User: The target is an ABC transporter ATP-binding protein, and the binder is a nanobody, numbered sequentially along its chain.

Target: MIQTLKTDGGVKMGEMLKVKNLHVSVEGRKVLEDINFSMDYGEIAVLFGPNGAGKTTFIMTLMGFPKYKIEKGKIIFKGVDVTHMDVSERAKLGMGISFQRPPVVRGVSLKKLLNIVGNGIKEEEILQYAEKLNLISHLDRDVNDGFSGGEVKRAELLQLLMQKPELVFIDEPESGVDLENIVLIGEITNQLLGRGQRIKDPKKSAIIITHTGYILDYINADKGYILLNGKLQCRGNPRDILSEIKKNGYRRCFTCQ

Starting binder: QVQLVESGGGLVQAGGSLRLSCAASGRTFSINIMGWFRQAPGKERESVAAIDVRDGDTHYADSVKGRFTISRDNSKNTVYLQMNSLKPEDTAVYYCAAIIIFPYIAGYVDRYWGQGTQVTVSS

Reply: Every structure and effect discussed here is predicted, and none comes from a measurement.

User: What does P103->R in the binder's CDR3 do?

Reply: Predicted affinity stays about the same. The proline's backbone hydrogen-bonds to target Q163, whereas the arginine only grazes target V117 and Q163. Proline's rigid ring seems dispensable here, but arginine offers no advantage, so the starting design remains the parent.

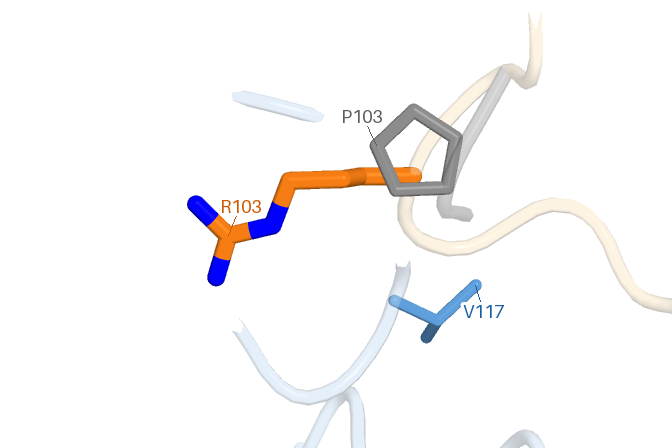
Binder P103->R is shown beside target V117, with the old side chain in gray, the new one in orange and the target in blue. Dashes in these pictures mark polar contacts in a single prediction; the text counts only contacts that most of the models share.

User: What about R111->E, further along CDR3?

Reply: Predicted affinity falls. Binder R111 hydrogen-bonds to the backbone of target R106, and the mutant has no reliable placement on the target. Glutamate cannot donate a side-chain hydrogen bond as arginine does, which may explain the loss.

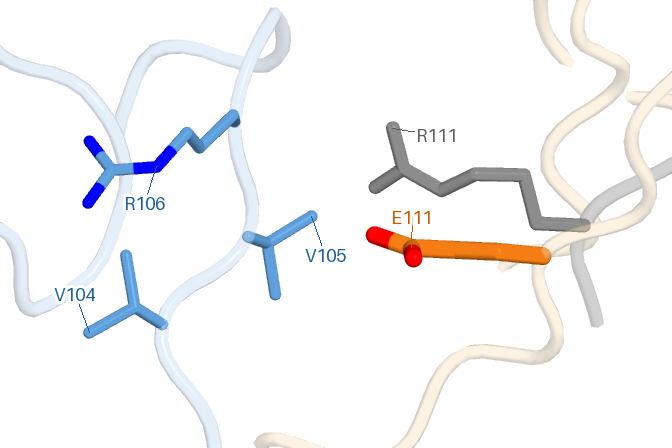
Binder R111->E is shown with target V104, V105 and R106.

User: How does I33->L + R54->G + I99->M fare, with a change in each CDR?

Reply: It is predicted to bind worse. In the parent, I33 rests against target V108, K112 and I116, I99 also meets target V108, and R54 only brushes target I116. Leucine and methionine keep the hydrophobic character but may fit this patch less well. The mutant's position is uncertain, and no single change can be blamed.

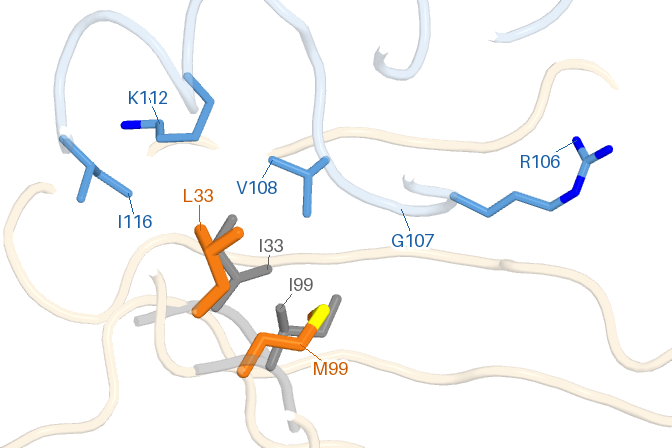
Binder I33->L and I99->M are shown with target R106, G107, V108, K112 and I116.

User: And D55->E in CDR2?

Reply: Predicted affinity decreases sharply. Binder D55 forms a salt bridge with target K112, as do binder D52 and D57. Glutamate keeps the charge, so its extra length may be what disturbs this cluster, though there is no dependable model of the mutant complex to confirm that.

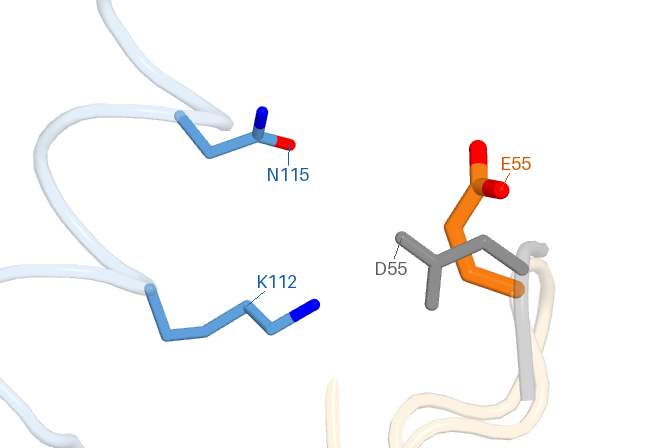
Binder D55->E is shown beside target K112 and N115.

User: What happens with D57->Y + H59->Y in CDR2, together with Y104->M in CDR3?

Reply: This mutant is predicted to bind far worse. It gives up the charge that pairs binder D57 with target K112, and replaces Y104, which lies against target A91 and bonds through its backbone to target Q163. Binder H59 has only glancing contact with target D140 and D142. The new side chains cannot be placed with confidence, and their effects cannot be separated.

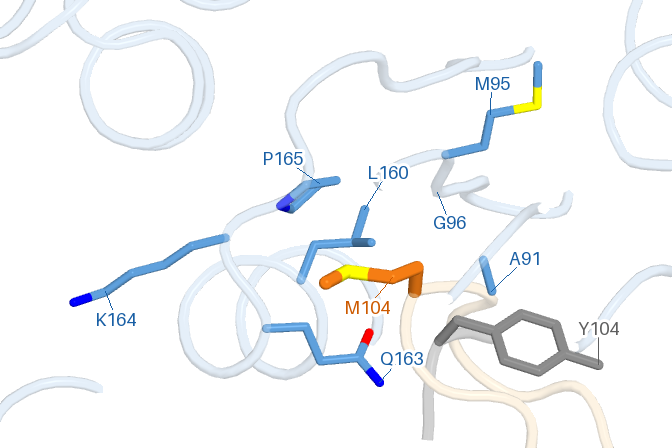
Binder Y104->M is shown among target residues including A91, M95, L160 and Q163.

User: What if the only change is D57->N?

Reply: Predicted affinity is much lower. Binder D57 both touches target K112 and pairs with its charge. Asparagine is nearly the same size but neutral, and no clear binding arrangement emerges with it. The salt bridge therefore seems important in this parent.

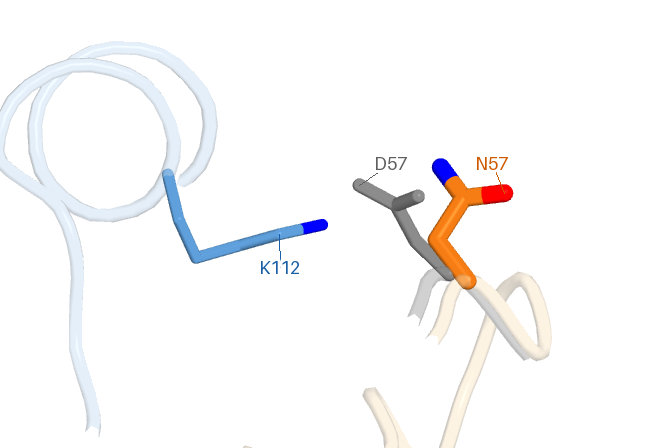
Binder D57->N is shown next to target K112.

User: How about I33->V in CDR1?

Reply: The change is predicted to be very harmful. Valine keeps isoleucine's branching but is a carbon shorter, so it may fail to fill the space against target V108, K112 and I116. That is an inference from the parent, since the mutant's own contacts are unresolved.

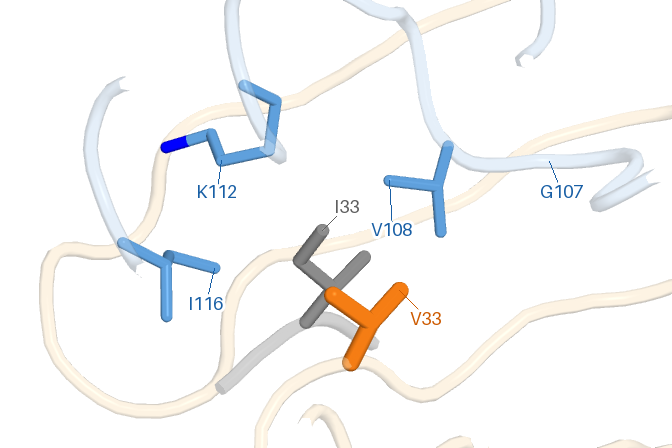
Binder I33->V is shown with target G107, V108, K112 and I116.

User: Back in CDR2, what does D57->T do?

Reply: Predicted affinity falls steeply, and the binder's placement becomes uncertain. Like asparagine, threonine is small, polar and neutral. Both probably forfeit the salt bridge to target K112 without supplying enough contact to replace it.

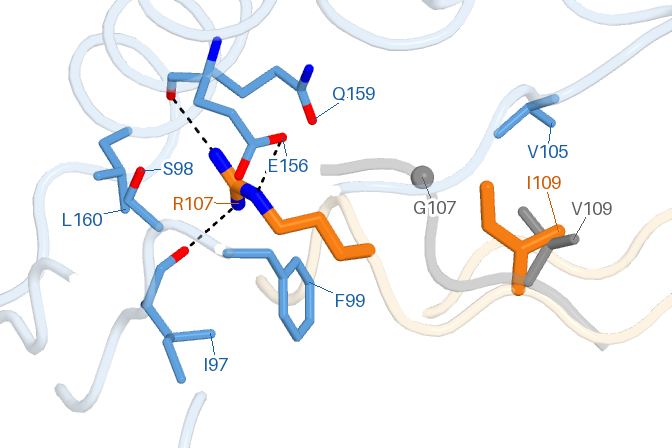
Binder G107->R and V109->I, from a separate mutant, are shown with target residues including F99, V105, E156 and Q159.

User: That separate mutant is G107->R + V109->I + R111->S in CDR3. How does it compare with the parent?

Reply: It is predicted to bind far worse. Binder G107 lightly touches target P103, V105, L113 and Q159, binder V109 leans on target V105, and binder R111 bonds to the backbone of target R106. Arginine may fit poorly in the largely nonpolar space at position 107, and serine may be too short to keep the bond at 111. As with D57->T, there is no trustworthy placement, and here the three effects are also entangled.

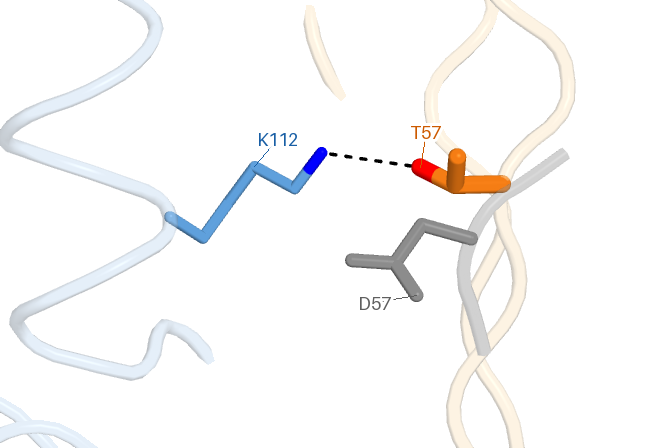
Binder D57->T is shown next to target K112.

User: What comes of I105->P + G107->S + R111->V, also in CDR3?

Reply: Predicted affinity is far lower. Binder I105 sits against a hydrophobic patch of target F65, V87 and F99, where proline would offer less reach and restrict the loop. Valine at 111 cannot make a side-chain hydrogen bond to target R106, and serine adds a polar group at 107. Any of these could contribute, as the mutant has no well-defined bound position.

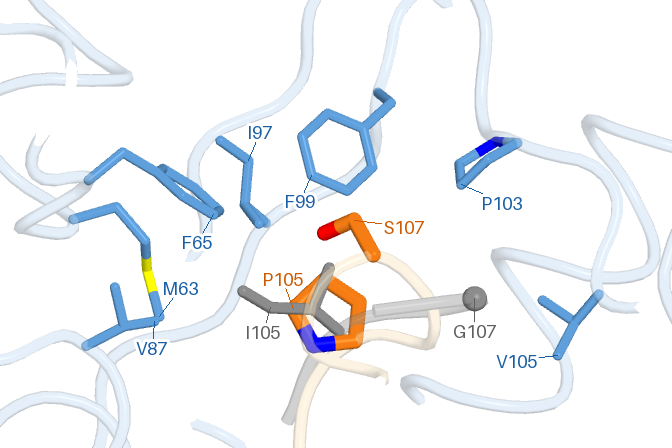
Binder I105->P and G107->S are laid onto the parent's pose, with target residues including F65, V87, F99 and P103.

User: And I101->L in CDR3?

Reply: Predicted affinity rises greatly, and this mutant becomes the parent. Isoleucine contacts target L113 and I116, while leucine keeps both and also reaches target V108. Moving the branch one carbon outward seems to suit this hydrophobic surface.

The rest of the loop adjusts too. Binder P103 gains contact with target A91 and K92, and binder Y104 trades target A91 for L113. Binder I105 loses target F99, and binder A106 loses target Q159, so the gain may reflect the loop's overall fit.

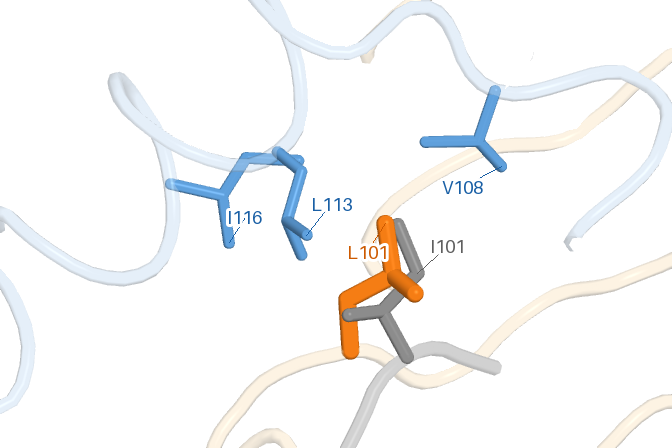
Binder I101->L is shown with target V108, L113 and I116.

User: On that parent, what does R27->Q + N32->V + Y104->Q do?

Reply: The combination is predicted to be strongly harmful. In CDR1, binder R27 has no consistent target contact, while N32 rests on target I116. Binder Y104 lies against target L113, V117 and Q159, with a backbone hydrogen bond to target Q163. Losing its ring is a plausible cause, but that change is not isolated and the mutant cannot be reliably positioned.

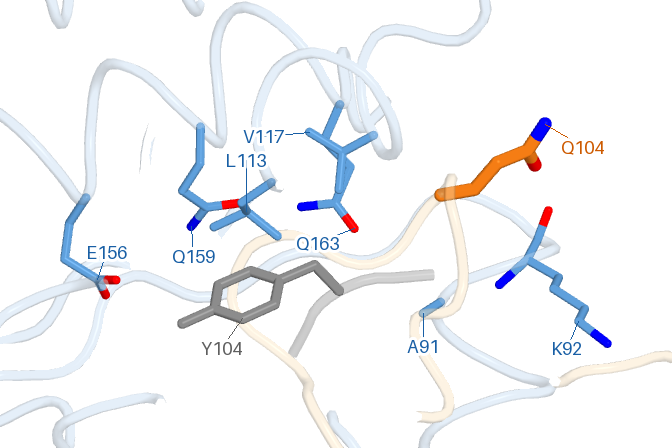
Binder Y104->Q is laid onto the parent's pose, with target residues including L113, V117, Q159 and Q163.

User: What is the effect of R111->Y?

Reply: Predicted affinity increases, and the change joins I101->L in the parent. Tyrosine keeps the hydrogen bond to the backbone of target R106 and also lies against that residue, although binder I33 loses contact with target K112. Unlike glutamate, tyrosine can donate a hydrogen bond, and its ring probably adds useful surface without putting a positive charge beside the target's arginine.

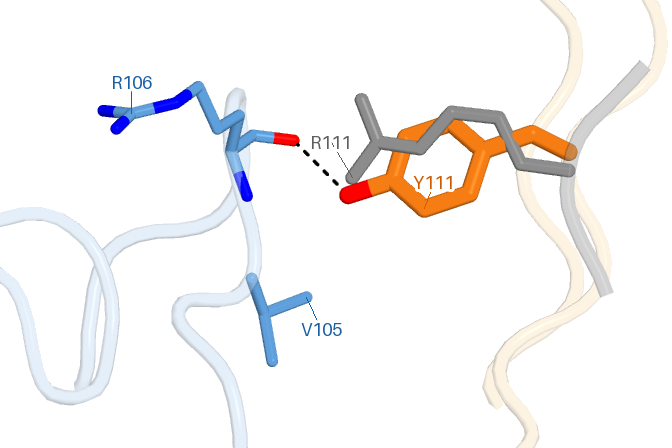
Binder R111->Y is shown beside target V105 and R106.

User: How does D55->Y + D57->W + G107->Y turn out?

Reply: It is predicted to bind better and becomes the parent. Both aspartates give up their salt bridges to target K112. Binder Y55 only skims the target, but W57 spreads across target K111, K112, N115 and E123, perhaps compensating as asparagine and threonine cannot. Where glycine hardly reaches target F99 and P103, binder Y107 nestles against target F99, P102, P103, V105 and E156 and hydrogen-bonds to that glutamate.

The whole binder also shifts. Its S47 gains a hydrogen bond to target D142, its A50 meets target G107, and its I33 regains target K112. Binder N32 and I33 lose target I116, and binder L101 loses target L113. The credit belongs to the three changes together.

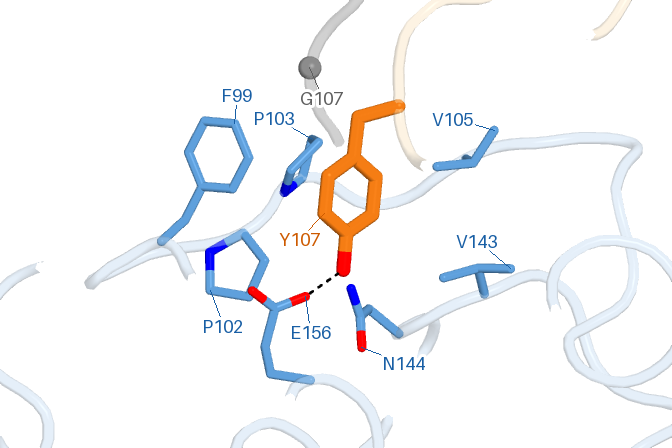
Binder G107->Y is shown with target residues including F99, P102, P103, V105 and E156.

User: What about Y107->D from there?

Reply: Predicted affinity decreases greatly, so the parent keeps its tyrosine. Aspartate lacks the ring that covers target F99, P102, P103 and V105, and would bring a negative charge near target E156. Lost packing and repulsion are both plausible, though the mutant's placement is unclear. This supports a role for Y107 without showing how much it gains over glycine.

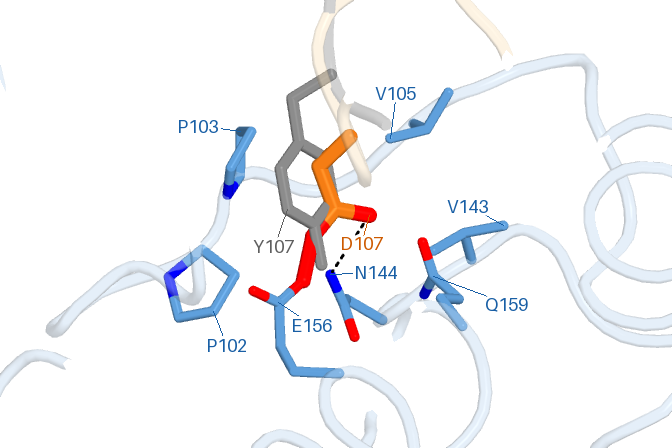
Binder Y107->D is shown with target residues including P102, P103, V105 and E156.

User: Which design is best overall, and what does this target want from a binder?

Reply: The best carries D55->Y + D57->W + I101->L + G107->Y + R111->Y. Its predicted affinity is far higher than the starting design's, and its interface is modelled with confidence.

Final binder: QVQLVESGGGLVQAGGSLRLSCAASGRTFSINIMGWFRQAPGKERESVAAIDVRYGWTHYADSVKGRFTISRDNSKNTVYLQMNSLKPEDTAVYYCAAIILFPYIAYYVDYYWGQGTQVTVSS

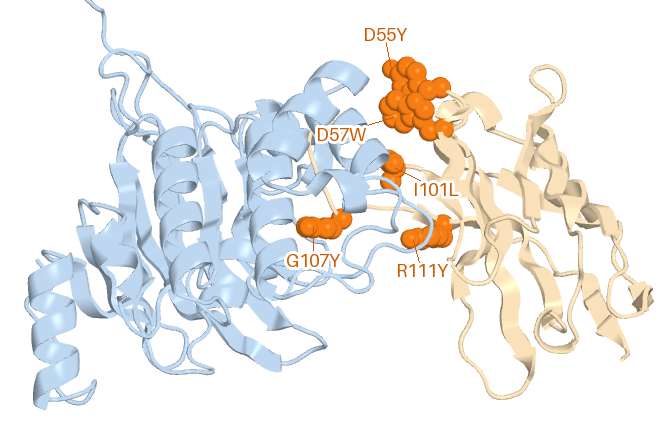
The whole final complex is shown with the target in pale blue, the binder in pale orange and the side chains that differ from the start as orange spheres.

The predictions favor closely fitted hydrophobic side chains around target V108, K112 and I116: isoleucine at binder 33, supported by I99, and leucine at 101. They also favor rings that can donate a hydrogen bond, with binder Y107 bonding to target E156 beside the F99 patch and binder Y111 bonding to the backbone of target R106. Binder Y104 extends the CDR3 contact to target A91, K92, I116, N119 and Q163, though it is never changed alone.

In CDR2, binder D52 keeps its salt bridge to target K112. Positions 55 and 57 do well as aspartates in the starting pose, or as tyrosine and tryptophan alongside Y107 in the shifted one. Nearby, binder S47 and H59 hydrogen-bond to target D142, and binder D62 pairs with target R141.

The predictions argue against aspartate at binder 107, glutamate at 111, and small neutral replacements for D57. They also discourage assuming that a similar side chain is safe, since I33->V and D55->E are both predicted to be very harmful.